A tryptophan sits on an exposed strand of our target, a KTSC domain-containing protein from Hyphomicrobiales. The starting minibinder pairs its first strand with that one and lays a helix across the neighbouring sheet.

Target: MADLLPEIEHSPLCGRVTRDDETVDVQIYRMANDDASWSLEVTDADGGSTVWTELFDTDQAAYAEFFRTLESEGIACFRQAPADAHLH

Starting binder: QKDRLAFEIEEDEENGKLRVYVYRVRYNKKKGKYEYEFIAEYFFDKDSPENNRPGIIRYILMKLKLQ

Predicted complex (target, then binder):
């Protein structure tokens, strides 16, 4: 049976970023054969992640959005808060 | 402003499943803090090779796009 999920291509721009003693893992990836569809995912130390609903035309544009968010909102905006939320 | 979702993935080792919680992330300007609204919960087979983290996330994004 052919694969139901396309192969994932990770950008070389993926990496860990540390600010104010907090570290997040920046993941930028696209589905194979989909040139202008980069996802941006930022994972905190506890394994929760923030994912933009928008896809980016280039991996550089995705990283620029991560950096813009980091500089304007601070790294704490990526801290895992959903554990609290689903206990309601 | 660009919309973001929060994902929390938990392993259910007893049943070999991944449990995925999805929240909408919104900034509340009046309170100066982020708020998280639960949207959905999904389950995936932990041991299936197609159920890698990026694949799961892209699948869920596709499903929620229809909302």
């Amino acid at each position: 049976m052919a694969d139901l999920l396309p192969e994932i291509e990770h950008s070389p721009l993926c990496g860990r970023v540390t600010r104010d003693d907090e570290t997040v893992d920046v993941q930028i990836y696209r589905m194979a054969n989909d040139d202008a569809s980069w996802s941006l995912e930022v994972t905190d130390a506890d394994g929760g992640s923030t994912v933009w609903t928008e896809l980016f035309d280039t991996d550089q544009a995705a990283y620029a959005e991560f950096f813009r968010t980091l500089e304007s909102e601070g790294i704490a905006c990526f801290r895992q808060a959903p554990a609290d939320a689903h206990l309601h | 402003q660009k919309d973001r979702l929060a994902f929390e993935i938990e392993e259910d080792e007893e049943n070999g499943k991944l449990r995925v919680y999805v929240y909408r992330v919104r900034y509340n300007k009046k309170k100066g803090k982020y708020e998280y609204e639960f949207i959905a919960e999904y389950f995936f087979d932990k041991d299936s090779p197609e159920n890698n983290r990026p694949g799961i996330i892209r699948y869920i994004l596709m499903k929620l796009k229809l909302q």

All structures and outcomes here are model predictions, untested by experiment. Each mutant is made from the baseline, the best design so far. Mutated residues are the binder's; the partners they touch are the target's.

## D3A and I57K

D3 makes backbone hydrogen bonds with T53, and I57 rests on E41 and V51. Does this mutant outperform the baseline? No, predicted binding is on par. A3 keeps the backbone bonds. K57 bonds with E41 and S49 while the binder's R53 loses both, suggesting an even trade.

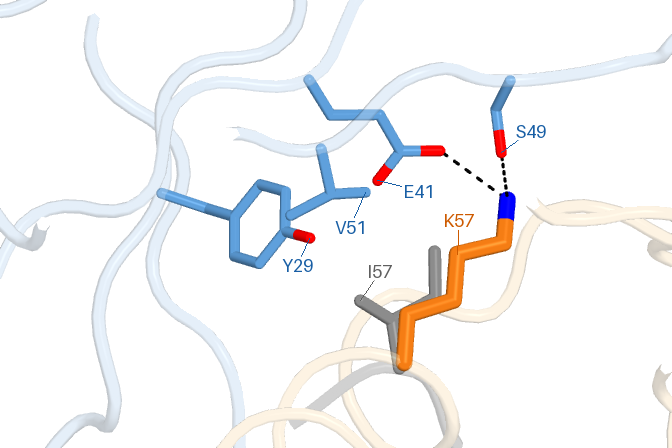
I57K, with the old side chain gray, the new one orange, and target residues Y29, E41, S49 and V51 blue. In every panel, a dashed line is a polar contact in that particular model; the text follows the consensus of the predictions, so the two can differ.

## F7Y and R58K

F7 lies against V51; R58 touches Y29, M31 and L55 and hydrogen-bonds to S37 and S39. Do these mutations help or harm? They harm predicted binding badly. Y7 keeps its contacts, but K58 only grazes M31. Charge alone probably cannot replace arginine's reach and branched hydrogen-bonding group.

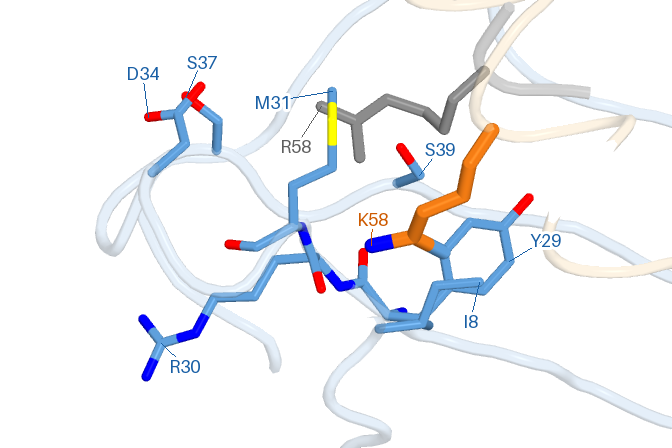
R58K with target residues Y29, M31, S37 and S39.

## K2N and Y36V

K2 touches W52, F56 and E65 and forms a salt bridge with E54; Y36 meets A81. Does predicted binding rise? No, it falls. N2 has no stable partner, while the smaller V36 still reaches A81. Either mutation could be responsible.

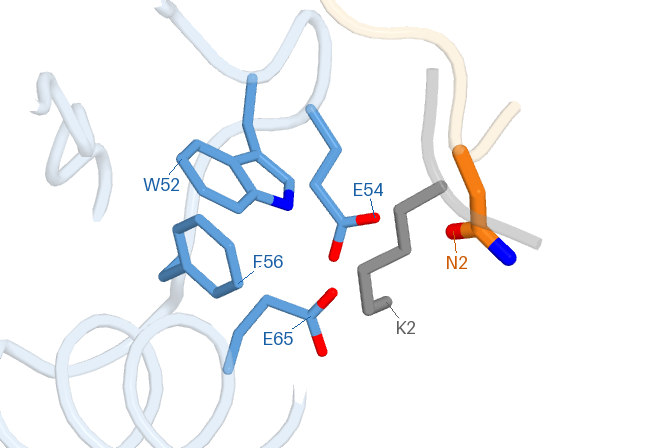
K2N with target residues W52, E54, F56 and E65.

## D3N and F7M

D3 and F7 pair through their backbones with T53 and S49, and F7 covers V51. Is this mutant better, worse or the same? About the same, by prediction. These contacts persist, so greasy methionine can apparently stand in for the ring.

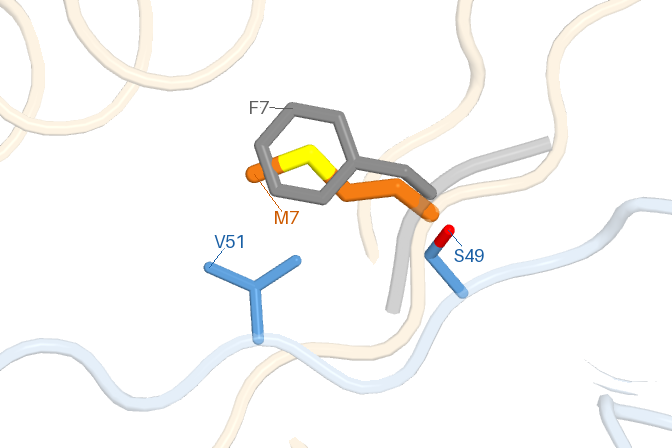
F7M with target residues S49 and V51.

## K2P and G55Y

K2 sits against W52 and its neighbours, while G55, in the binder's helix, has no lasting contact. Does this mutant beat the baseline? Yes, it is predicted to. P2 gives up the lysine's contacts, but Y55 reaches the target's L5 and P6. That added nonpolar contact may explain the gain, though neither mutation is isolated. Both enter the baseline.

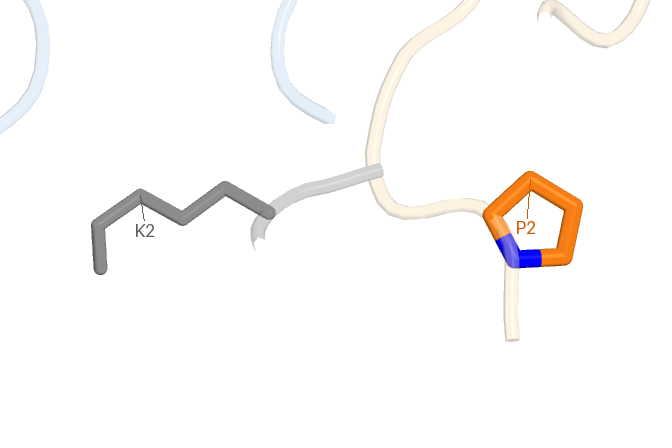
K2P, with the old binder laid onto the new pose and no target residue near enough to draw.

## Y21F and K33E

Y21 brushes H88, and K33 has no regular partner. Do the mutations help or harm? Neither, really, in the prediction. F21 settles against H86 to no evident benefit, and E33 stays off the interface.

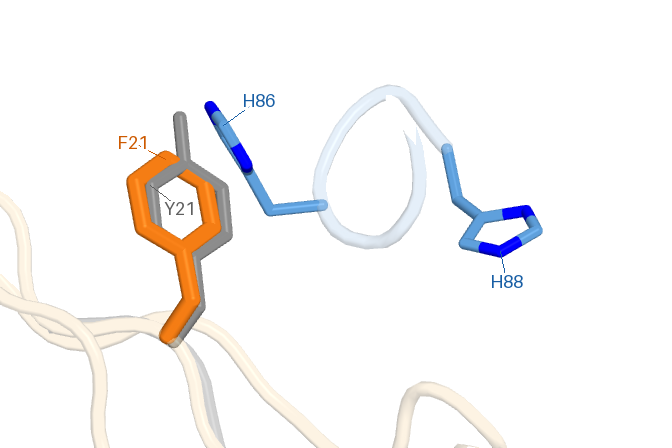
Y21F with target residues H86 and H88.

## Y23F and E50F

In this baseline, Y23 on the second strand has no firm contact, and loop residue E50 skims the target's L5. Does predicted binding rise? No, it stays flat. F23 meets A81, A85 and H86, while F50 finds no partner. The added contacts bring no clear advantage.

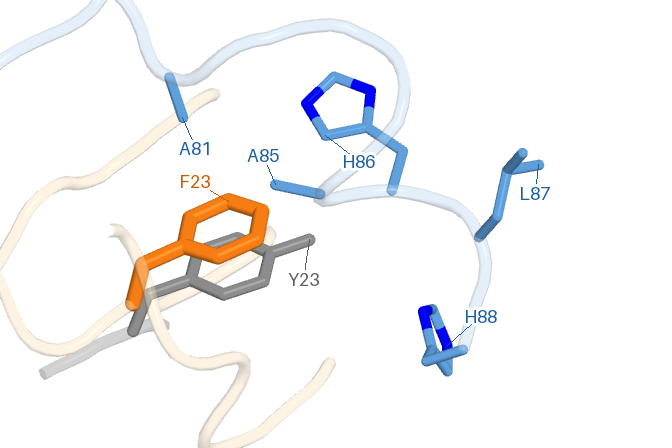
Y23F with target residues A81, A85 and H86.

## F7N and I57R

F7 and I57 both lean on V51, and I57 also on E41. Better, worse or the same? Predicted binding is far worse. R57 gains bonds to E41 and S49, but N7 leaves V51 and the binder's R58 loses L55. A small polar residue probably covers the valine poorly, though R57 may share the blame.

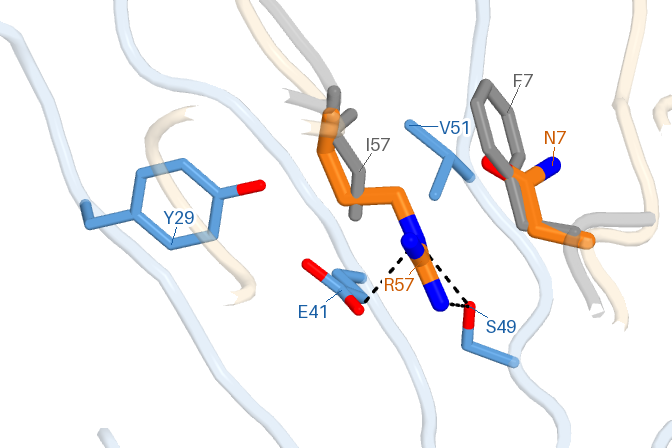
I57R and F7N with target residues E41, S49 and V51.

## R58Y and Q67V

R58 engages M31, L55, S37 and S39; terminal Q67 has no settled contact. Does this mutant outperform the baseline? No, it is predicted to underperform. V67 reaches L55, but Y58 keeps only M31. Losing the hydrogen bonds to the serines is a likely cost.

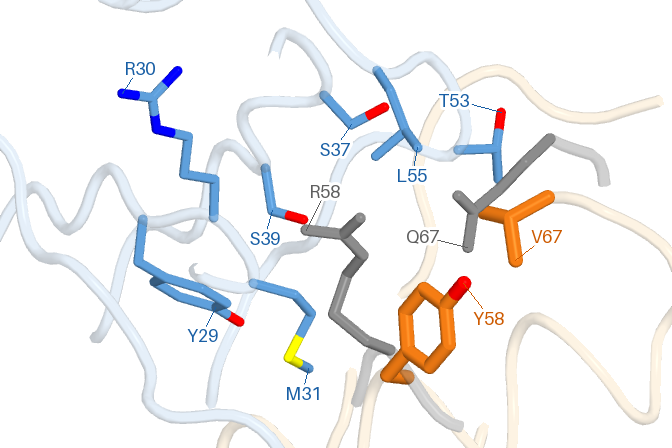
R58Y and Q67V with target residues M31, S37, S39 and L55.

## R4K and P54I

R4 lies over T50 and W52 and forms a salt bridge with E73; P54 fits against I8 and Y29. Help or harm? The prediction is harm. Both replacements keep the packing, but the shorter K4 loses the bridge, and the binder's I57 slips off E41. Either loss could matter.

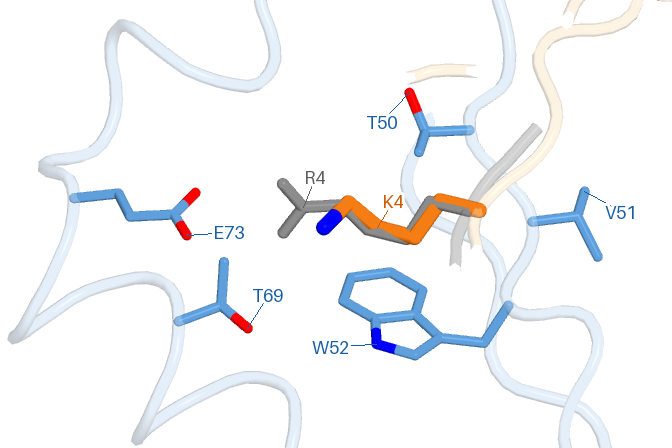
R4K with target residues T50, W52 and E73.

## D3M and P54I

D3 pairs with T53, and P54 again starts against I8 and Y29. Does predicted binding rise? No, it falls. M3 adds side-chain contact with T53, yet the binder's I57 again leaves E41. Two setbacks sharing P54I suggest that compact proline helps seat the helix.

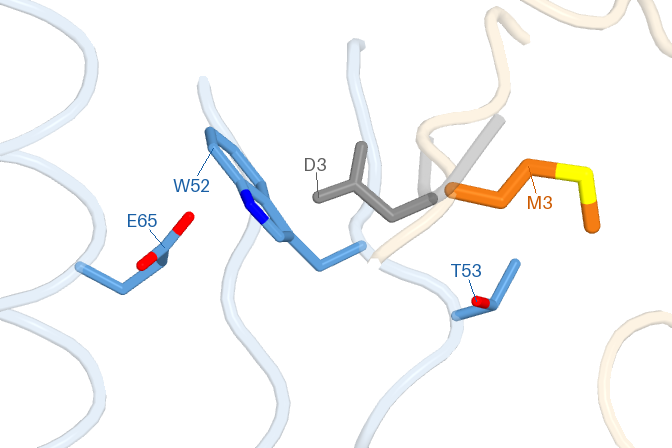
D3M with target residues W52, T53 and E65.

## F7L and R53Y

F7 covers V51, while R53 forms a salt bridge with E41 and hydrogen-bonds to G47 and S49. Is this mutant better, worse or the same? Worse, as modelled. L7 retains its contacts. Y53 still reaches E41 and S49 but loses the bridge and the G47 bond, plausibly the larger problem.

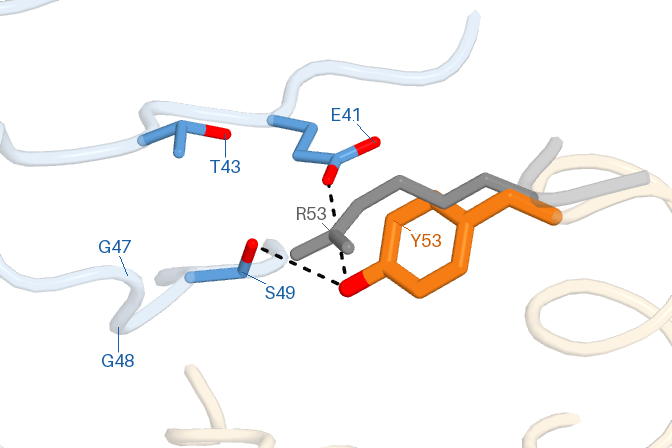
R53Y with target residues E41, G47 and S49.

## A6L and E50R

A6 just reaches S49 and A81, and E50 grazes the target's L5. Do longer side chains outperform the baseline? No, predicted performance is level. L6 nestles among G48, S49, Q80 and A81, and R50 rests on L5. More contact need not mean a better design.

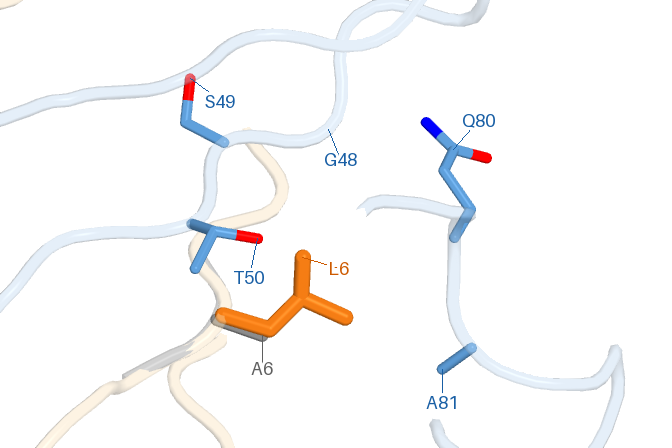
A6L with target residues G48, S49, Q80 and A81.

## Q1S and Y21F

Q1 has no stable partner, and Y21 brushes H88. Do these mutations help or harm? They help predicted binding, and both join the baseline. F21 lies against H86, S1 grazes R68, and the binder's P2 and E8 gain W52 and Q80, respectively. Since Y21F brought no gain alongside K33E, the benefit may depend on S1 or the combination.

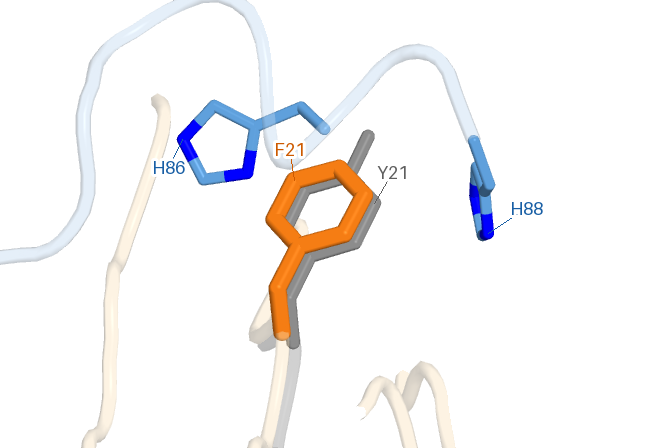
Y21F with target residues H86 and H88.

## A6S and E8Q

A6 skims S49 and Q80; E8 touches Q80 and H86. Does predicted binding rise? No, it holds steady. S6 remains peripheral, and Q8 hydrogen-bonds to Q80 but leaves H86, perhaps a balanced exchange.

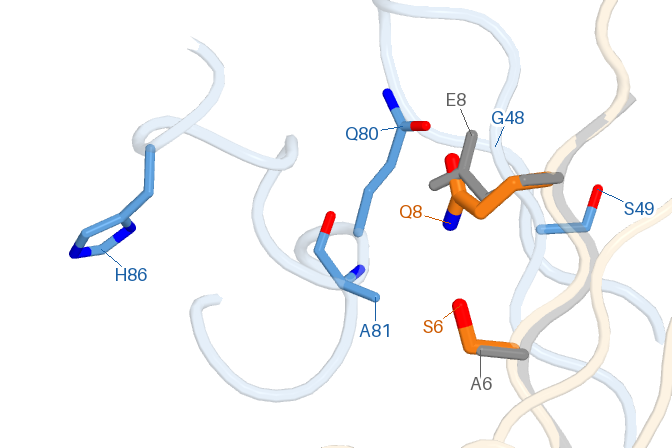
E8Q and A6S with target residues S49, Q80 and H86.

## S1V and R58T

S1 grazes R68, while R58 spans Y29, M31, L55, S37 and S39. Better, worse or the same? The prediction is worse. V1 only brushes T53, and T58 retains just M31. Threonine is presumably too short to reach arginine's other partners.

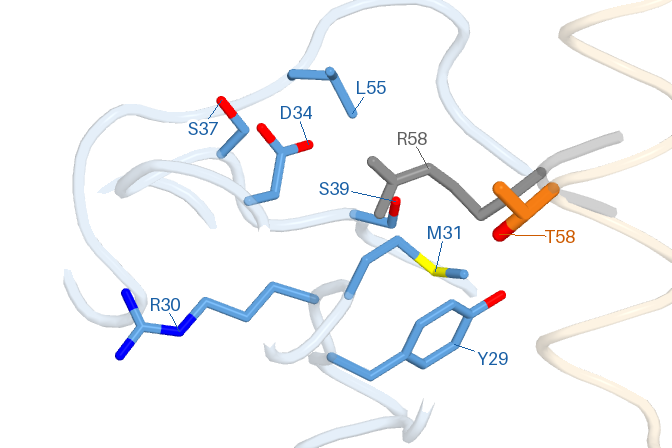
R58T with target residues Y29, M31, S37, S39 and L55.

## E8L and Y23W

E8 touches Q80 and H86, and Y23 now hydrogen-bonds to A85 and H86. Does this mutant beat the baseline? No, they are predicted to be on par. L8 merely skims G48, while W23 rests on P82 and H86. The tyrosine's hydrogen bonds appear dispensable.

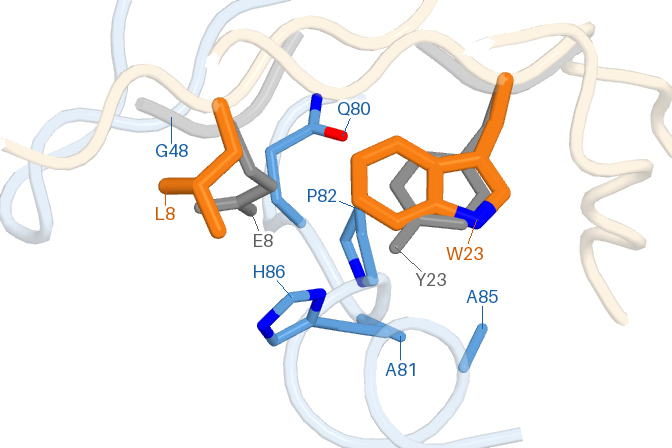
Y23W and E8L with target residues G48, P82, A85 and H86.

## D3L and P49F

D3 pairs with T53, and loop residue P49 touches the target's L5. Help or harm? Neither, really, for predicted binding. L3 keeps the backbone bonds and adds packing on T53, while F49 loses L5. Position 3 probably tolerates variety because its bonds come through the backbone.

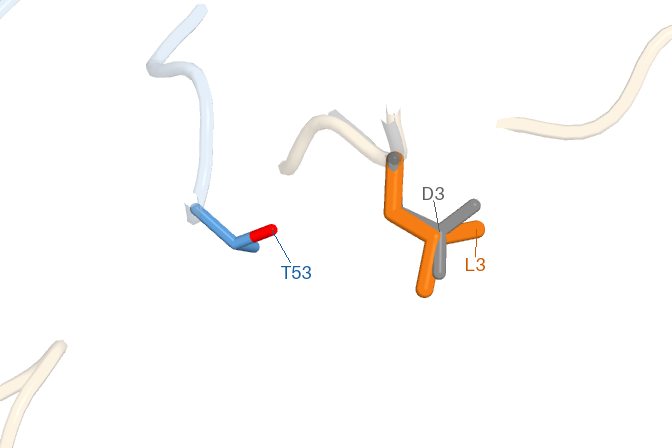
D3L with target residue T53.

## What does this target want?

The best design carries Q1S, K2P, Y21F and G55Y, and is predicted to bind better than the start, with a confidently modelled interface.

Final binder: SPDRLAFEIEEDEENGKLRVFVYRVRYNKKKGKYEYEFIAEYFFDKDSPENNRPYIIRYILMKLKLQ

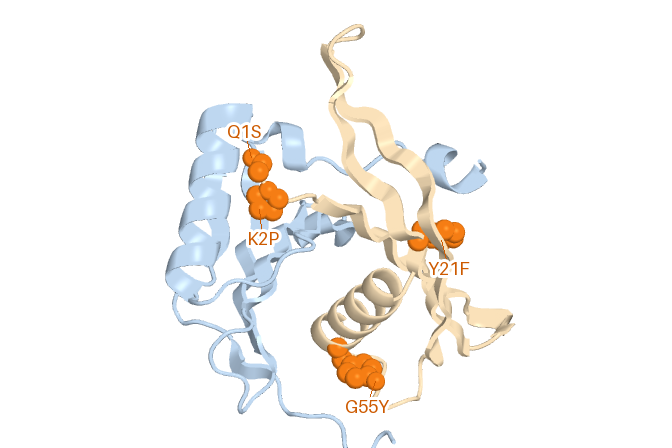
The final complex, with the target pale blue, the binder pale orange, and side chains that differ from the start as orange spheres.

The predictions favor backbone pairing from binder positions 3, 5 and 7 to the target's T53, V51 and S49. Position 3 accepts varied side chains, while position 7 seems to want a hydrophobic one, such as phenylalanine or methionine, over V51. Arginine is favored at position 4, lying on W52 and reaching E73.

In the binder's helix, they favor a positive charge near the target's E41, supplied by R53, proline at 54 against I8 and Y29, and arginine at 58 bonding to S37 and S39. Tyrosine at 55 against the target's L5 and phenylalanine at 21 against H86 accompany the gains, together with the binder's P2 and S1.

They disfavor replacing R58, putting isoleucine at 54 or a small polar residue at 7, and giving up the salt bridges to E41 or E73. Because the mutations come in pairs, each single-position preference remains an inference.